A nanobody against an alphaproteobacterial NIPSNAP family protein

Q: What are the two proteins?
A: The target is a NIPSNAP family protein from Alphaproteobacteria, possibly one domain of it. The binder is a nanobody, a single-domain antibody fragment. Residues are counted straight along each chain as shown, not by an antibody numbering scheme.

Target sequence: MTWSDMMERVHEVVSGQIRLSHRAQFFKLHSTVLLPIMRDVGVRPVKLLITEIGHYGRFLDIYAYNNLAEYEELTDRLLQHPSMPKYYEDVGQCISGSIEVQIMQELPYAAEWVEA

Starting binder sequence: QVQLQESGGGLVQPGGSLRLSCAASGSISDLDSMGWYRQPPGKQREWVATIFSDGGTYYADSVKGRFAISRDNAKNTVYLQMNDLKPEDTAVYYCNARKGYSRSWGQGTQVTVSS

Here is the predicted structure of the unmutated complex.
Amino acid sequence: MTWSDMMERVHEVVSGQIRLSHRAQFFKLHSTVLLPIMRDVGVRPVKLLITEIGHYGRFLDIYAYNNLAEYEELTDRLLQHPSMPKYYEDVGQCISGSIEVQIMQELPYAAEWVEA
Amino acid sequence: QVQLQESGGGLVQPGGSLRLSCAASGSISDLDSMGWYRQPPGKQREWVATIFSDGGTYYADSVKGRFAISRDNAKNTVYLQMNDLKPEDTAVYYCNARKGYSRSWGQGTQVTVSS
């Protein structure tokens, strides 16, 4: 049995570096524009994190999907939302470098070790 | 920013095969993924297949075992080999490329499976 055959409980992991001069703007766009649209579409945040000690201004967002088909459907719907082009233009001004996106599978033994 | 152009669609009888191509205007090696979607007549667009940068391939249940996605980074092209085609595979097929939050779409190529 291979791990790649179990593309259920998919997690999208999004990370990037917030420009120090734009932290307040980033958080405002994130909480007042992006997350409300995600809620309307059905994208489910699991963890929304920012570095407190270490690489100051680094963020890490984790979203959960039932499977890859749901991921493709919901993210397509998100990207078609009419507010998203403006959001991307504005948030791009808040980011140093590029946004990284990874699709990750939950380890099959994780439930034994991770608290609910 | 990446421009995508699909080709290879057409009319085919049930049980037949087609190979779709999607040529990109720039390098595809730096993309997070490329994939295929389709829109059947009168229905919403649906996901078909994705190939990720690490080479992993994934398929919708309705096409597993019949379709194969692949890519050629030297030619900046992604392919969809469609075998054992059925009338329900009739749709406009769209190529998609993803980098970060950005998605690029082709204009689509028509596949018609008719007896």

Q: Where does the starting binder sit?
A: In the model it covers a helical face of the target beside a greasy patch. On the acidic part, binder Tyr37 and Thr50 hydrogen-bond to target Glu72, binder Arg45 forms a salt bridge with target Asp76, and binder Arg103 pairs with Glu72 and hydrogen-bonds to Thr75. On the greasy part, binder Trp47, Phe52 and Tyr58 lie around target Leu68, while binder Tyr101 meets target Val14, Tyr88 and Ile99. Binder Arg98 rests against target Tyr71.

Q: How should the answers be read?
A: No binding has been measured here; every structure and every effect is computed. Each mutant is made from the reference, meaning the best design so far, and is compared with it. The starting binder is the first reference.

1. Q: Is the p.Tyr58Leu variant predicted to strengthen or weaken binding to the target? A: Predicted to weaken it, so the reference stays. Tyr58, in the second binding loop (CDR2), packs against target Met7 and Leu68. With Leu58 the model no longer places the binder reliably. Leucine is greasy but lacks the aromatic ring and hydroxyl, which may be what this spot misses.

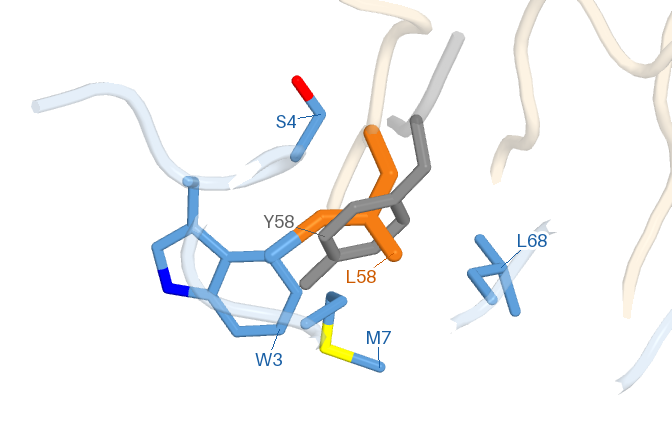
Binder p.Tyr58Leu, with the old side chain in gray, the new one in orange and target Trp3, Ser4, Met7 and Leu68 in blue. Each close-up shows one of several predicted models, with close polar atoms joined by dashes; the text follows the consensus of the predictions, so the two can differ.

2. Q: Can I order p.Tyr58Phe/p.Arg103Gln without worrying about losing binding? A: No, predicted binding likely drops, and the reference is kept. Phe58 loses only a hydroxyl; Gln103, in the third loop (CDR3), loses the charge that pairs with target Glu72. Neither new residue has a dependable modelled position, so the contacts do not show which change matters more.

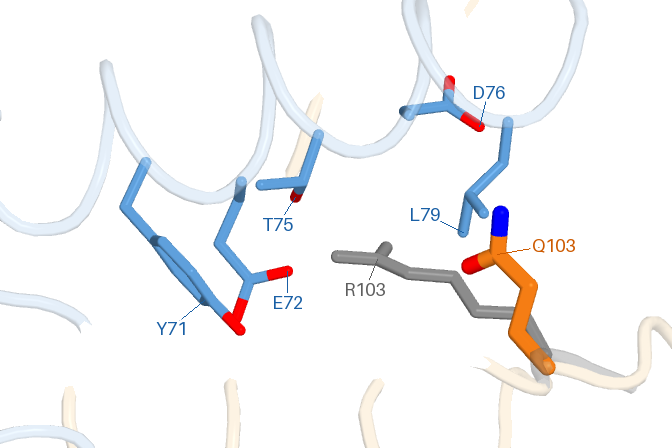
Binder p.Arg103Gln, laid onto the earlier design's pose, with target Tyr71, Glu72, Thr75, Asp76 and Leu79.

3. Q: Predict the consequence of p.Tyr101Ser for target engagement. A: Probably weaker engagement; the reference does not change. Tyr101, in CDR3, lies against target Val14, Tyr88 and Ile99. The model gives no trustworthy placement for Ser101. Serine is small and polar, so it probably cannot fill the greasy space the tyrosine occupies.

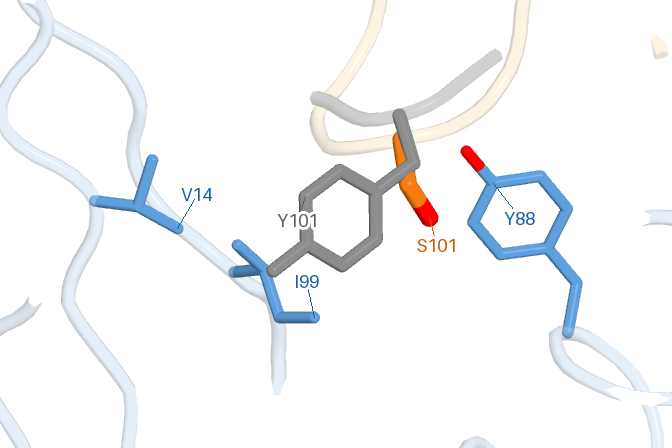
Binder p.Tyr101Ser, with target Val14, Tyr88 and Ile99.

4. Q: Does p.Tyr58Ile/p.Tyr101Arg render the binder less effective at binding the target? A: Yes, it is predicted to be less effective, and the reference holds. Both tyrosines give up their packing, one on target Met7 and Leu68, the other on Val14, Tyr88 and Ile99, and the modelled pose becomes uncertain. A charged arginine seems ill suited to greasy surroundings, but the two changes cannot be separated.

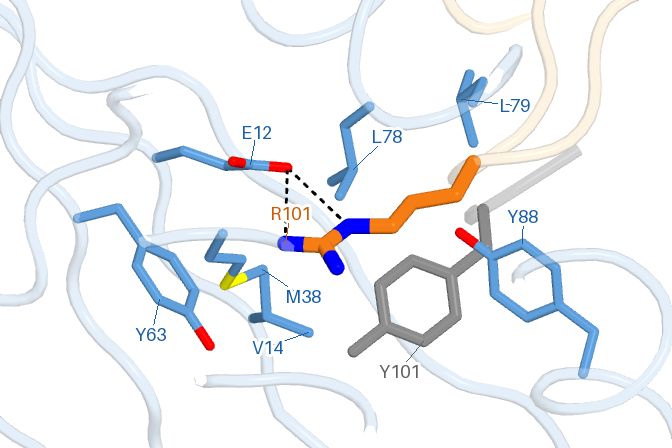
Binder p.Tyr101Arg, with target Glu12, Val14, Met38, Tyr63, Leu78, Leu79 and Tyr88.

5. Q: Is the p.Arg98Ser/p.Arg103Gly variant predicted to strengthen or weaken binding to the target? A: Predicted to weaken it; the reference remains. Arg98 packs on target Tyr71, and Arg103 holds Glu72, Thr75 and Leu79. The model cannot settle on a position for either replacement. Together the changes remove two positive charges from a binder facing an acidic helix, a likely cost, though the share of each is unknown.

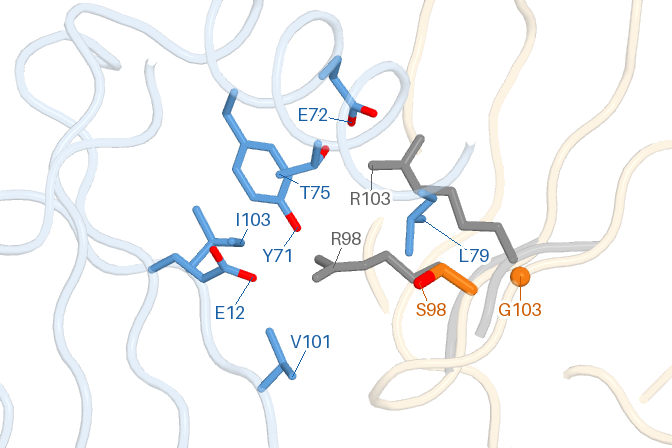
Binder p.Arg98Ser/p.Arg103Gly, laid onto the earlier design's pose, with target Glu12, Tyr71, Glu72, Thr75, Leu79, Val101 and Ile103.

6. Q: Can I order p.Thr50Ala/p.Gly100Ala without worrying about losing binding? A: Yes, predicted binding should hold steady, though with no gain the reference is not replaced. Ala50 loses the CDR2 hydrogen bond to target Glu72 and only grazes that residue. Ala100, in CDR3, touches target Ile99 and Val101 as lightly as the glycine did. Binder Tyr37 gains a hydrogen bond to the backbone of Glu72, which may offset the loss.

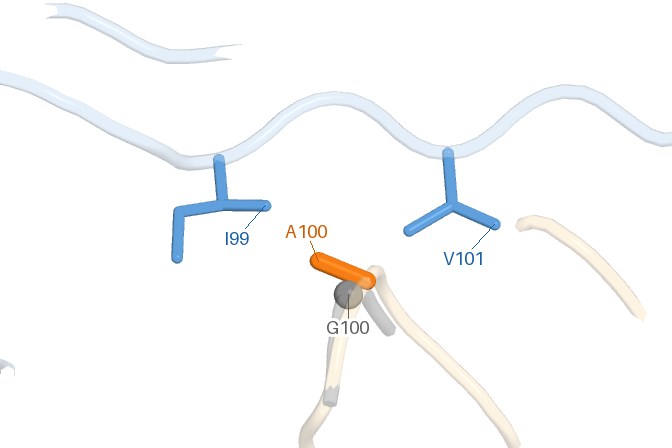
Binder p.Gly100Ala, with target Ile99 and Val101.

7. Q: Predict the consequence of p.Tyr58Glu/p.Tyr101Thr for target engagement. A: Probably weaker engagement, so the reference stands. Two aromatic side chains go, from beside target Met7 and Leu68 and from beside Val14, Tyr88 and Ile99, and the modelled complex loses its definition. Glutamate brings a negative charge to a greasy contact and threonine is much smaller than tyrosine; either could be to blame.

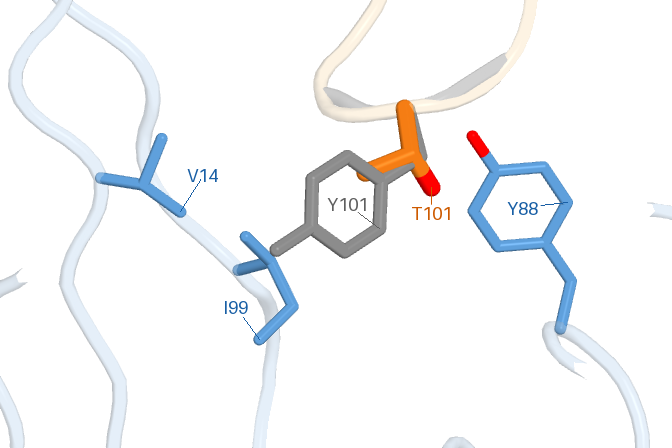
Binder p.Tyr101Thr, laid onto the earlier design's pose, with target Val14, Tyr88 and Ile99.

8. Q: Does p.Tyr101Met render the binder less effective at binding the target? A: No; it is predicted to be equally effective, and the reference is retained. Met101 still packs on target Tyr88 and Ile99 but gives up Val14. Methionine is long and greasy, which probably lets it replace much of the tyrosine's contact in this design.

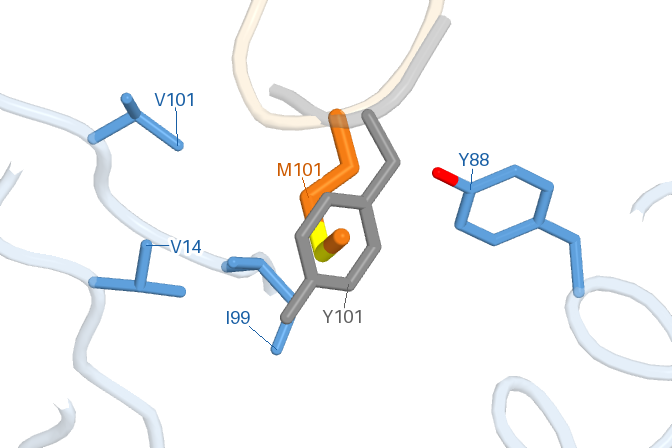
Binder p.Tyr101Met, with target Val14, Tyr88, Ile99 and Val101.

9. Q: Is the p.Arg103Leu variant predicted to strengthen or weaken binding to the target? A: Predicted to weaken it, leaving the reference in place. Arg103 has a salt bridge with target Glu72, a hydrogen bond to Thr75 and packing on Leu79. Leu103 gets no reliable modelled position. Leucine could suit Leu79, but its side chain can neither pair with an acid nor hydrogen-bond, the likely reason for the drop.

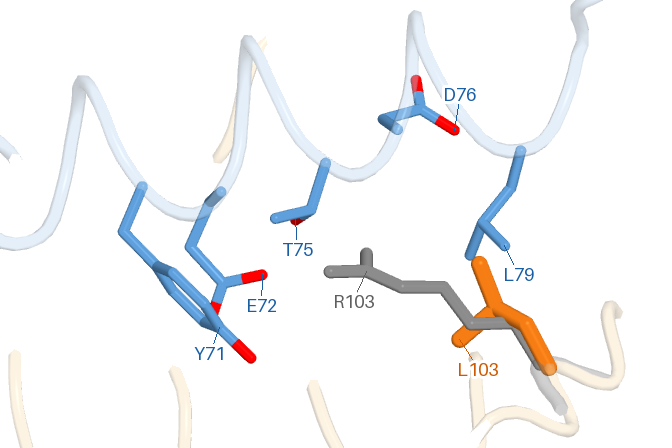
Binder p.Arg103Leu, laid onto the earlier design's pose, with target Tyr71, Glu72, Thr75, Asp76 and Leu79.

10. Q: Can I order p.Thr50Gly/p.Arg103Lys without worrying about losing binding? A: No, predicted binding likely drops, and the reference carries on. Gly50 has no side chain to replace threonine's hydrogen bond to target Glu72. Lys103 keeps the positive charge, yet the model finds no secure pose. The contacts do not reveal whether one change or the pair is responsible.

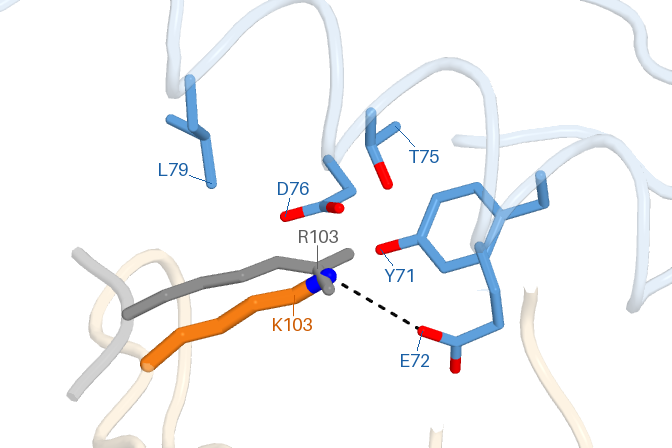
Binder p.Arg103Lys, with target Tyr71, Glu72, Thr75, Asp76 and Leu79.

11. Q: Predict the consequence of p.Tyr101Val/p.Arg103Ile for target engagement. A: Probably weaker engagement; the reference is unchanged. Val101 is greasy but much smaller than the tyrosine that meets target Val14, Tyr88 and Ile99. Ile103 cannot make the salt bridge to Glu72 or the hydrogen bond to Thr75. Both losses plausibly contribute to a pose the model cannot fix.

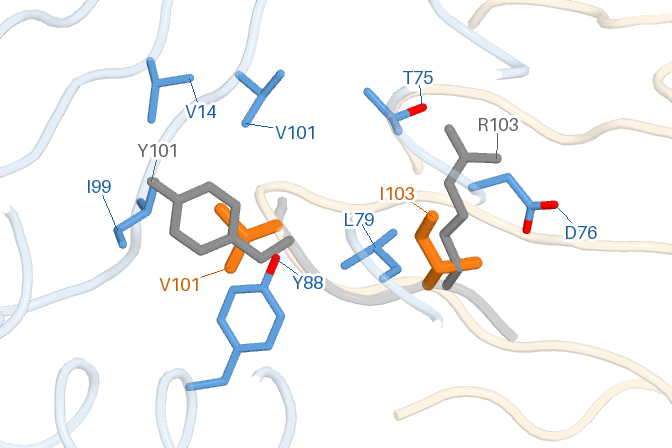
Binder p.Tyr101Val/p.Arg103Ile, with target Val14, Thr75, Asp76, Leu79, Tyr88, Ile99 and Val101.

12. Q: Does p.Gly100Ala render the binder less effective at binding the target? A: No, it is predicted to be far more effective, and this mutant becomes the new reference. Gly100 made only slight contact with target Ile99 and Val101; Ala100 packs on Tyr88 and Ile99. Elsewhere, binder Asp32 reaches Val101, Tyr37 hydrogen-bonds to the backbone of Glu72, and Arg98 packs on Leu79. Phe52 leaves Leu68, Tyr101 leaves Ile99, and Arg103 drops its bond to Thr75. The small greasy methyl group probably suits this patch. The same change brought no gain alongside p.Thr50Ala, which hints that Thr50 is worth keeping.

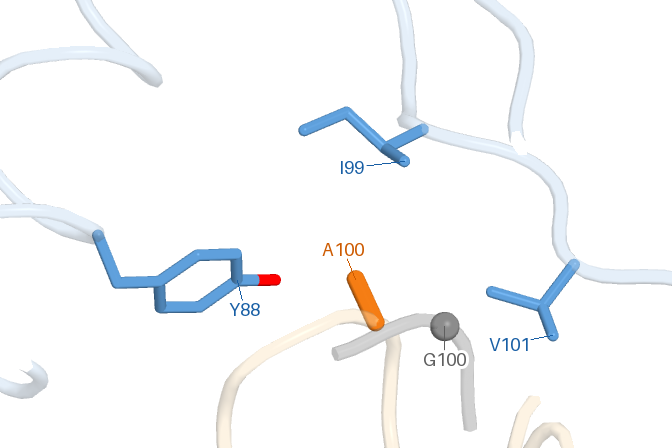
Binder p.Gly100Ala, with target Tyr88, Ile99 and Val101.

13. Q: Is the p.Tyr101Met variant predicted to strengthen or weaken binding to the target? A: Predicted to weaken it greatly, so the Ala100 reference stays. In this reference, Tyr101 packs against target Val14, Leu34, Met38, Leu78, Leu79, Met84, Tyr87 and Tyr88. Met101 keeps only Tyr88, adding a hydrogen bond from its own backbone. Binder Phe52 regains Leu68 and Arg103 regains Thr75, but Asp32, Arg98 and Ala100 each lose a contact. The same change was neutral in the starting binder; here the tyrosine has far more contact to lose, a likely reason for the difference.

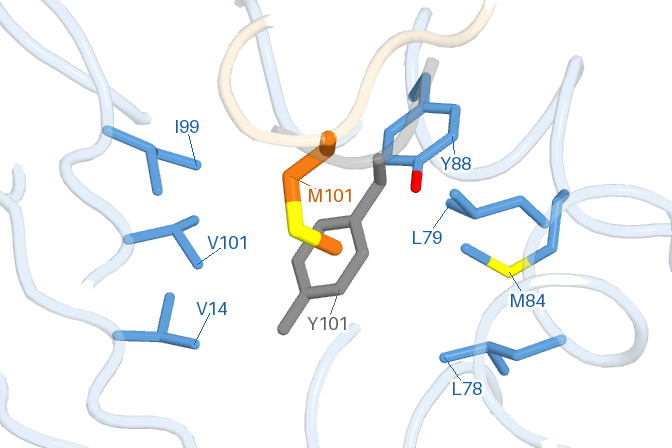
Binder p.Tyr101Met, with target Val14, Leu78, Leu79, Met84, Tyr88, Ile99 and Val101.

14. Q: Can I order p.Arg98Tyr without worrying about losing binding? A: No, predicted binding likely drops by a large margin; the reference is kept. Arg98 now forms a salt bridge with target Glu12, hydrogen-bonds to Tyr71 and packs on Leu79. Tyr98 has no dependable modelled position. Tyrosine can pack and hydrogen-bond but carries no positive charge, which is probably what is missed.

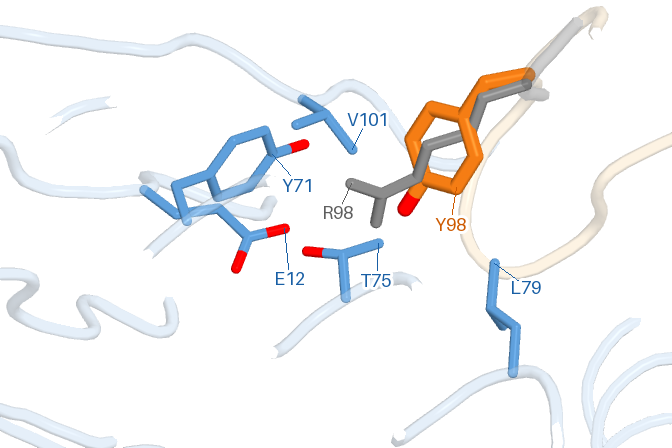
Binder p.Arg98Tyr, with target Glu12, Tyr71, Thr75, Leu79 and Val101.

15. Q: Predict the consequence of p.Asp54Asn/p.Arg103Gln for target engagement. A: Probably stronger engagement, and this mutant is the new reference. Gln103 replaces arginine's salt bridge to target Asp76 with a hydrogen bond and still packs on Leu79. Position 54, in CDR2, has no steady target contact before or after. Binder Phe52 regains Leu68 and Arg98 hydrogen-bonds to the backbone of Glu72, while Asp32 leaves Val101. Those gains may help, but the contacts do not divide the credit between the changes.

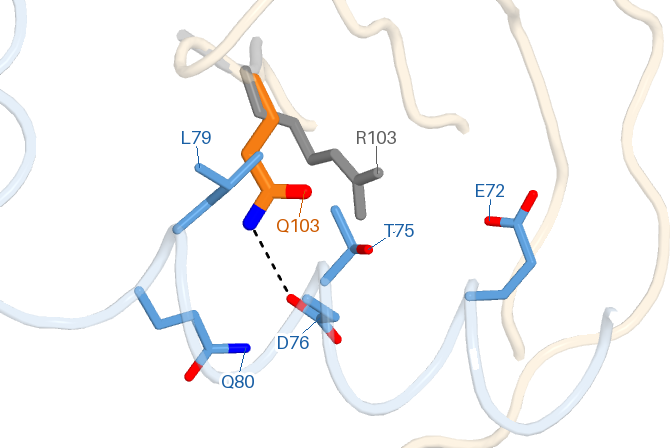
Binder p.Arg103Gln, with target Glu72, Thr75, Asp76, Leu79 and Gln80.

16. Q: Does p.Tyr101Leu render the binder less effective at binding the target? A: Yes, it is predicted to be less effective, and the reference is not replaced. Tyr101 touches target Val14, Leu34, Met38, Leu78, Leu79, Met84, Tyr87 and Tyr88; Leu101 packs only on Tyr88 and Ile99. Leucine is greasy but smaller and not aromatic, so it probably leaves much of the pocket unfilled.

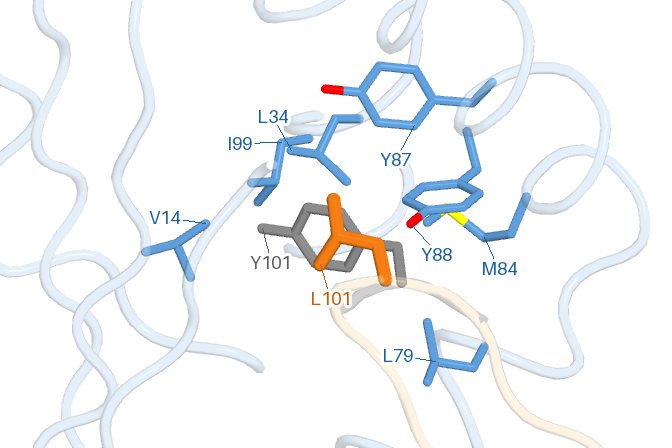
Binder p.Tyr101Leu, with target Val14, Leu34, Leu79, Met84, Tyr87, Tyr88 and Ile99.

Q: Which design comes out best?
A: The p.Asp54Asn/p.Arg103Gln mutant, which also carries p.Gly100Ala. It is predicted to bind far better than the starting binder, and its modelled interface is confident.

Final binder sequence: QVQLQESGGGLVQPGGSLRLSCAASGSISDLDSMGWYRQPPGKQREWVATIFSNGGTYYADSVKGRFAISRDNAKNTVYLQMNDLKPEDTAVYYCNARKAYSQSWGQGTQVTVSS

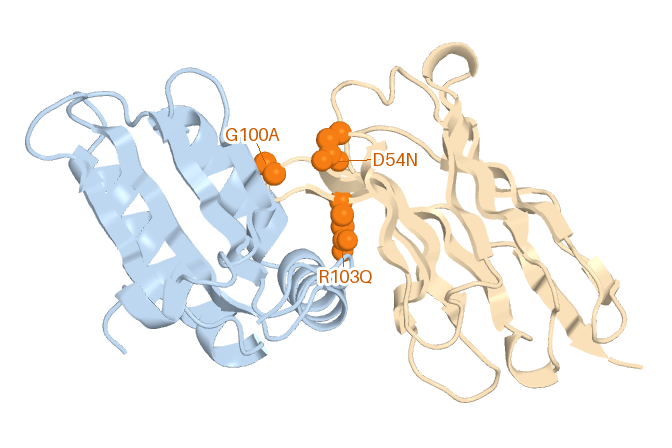
The whole final complex, with the target in pale blue, the binder in pale orange and the side chains that differ from the start as orange spheres.

Q: What does this target want from a binder?
A: The predictions favor a large aromatic side chain at position 101, set among target Val14, Leu34, Met38, Leu78, Leu79, Met84, Tyr87 and Tyr88. Methionine was tolerated there only before Ala100 was present; small, charged or shorter greasy residues are best avoided. Position 100 favors alanine over glycine. Position 58 favors tyrosine: leucine alone was worse, and phenylalanine, isoleucine and glutamate fared badly only in company with other changes.

Facing the acidic residues, position 98 favors arginine. Position 103 favors a side chain that can hydrogen-bond near target Asp76: arginine serves, and glutamine does in the final design, though it was worse alongside Phe58 in the starting binder. Leucine is a poor choice there, and glycine, isoleucine and lysine look doubtful from paired changes. Thr50, bonded to Glu72, seems worth keeping. Binder Tyr37, Arg45, Trp47 and Phe52 also make contacts in the final model, but none was varied, so their importance remains an inference.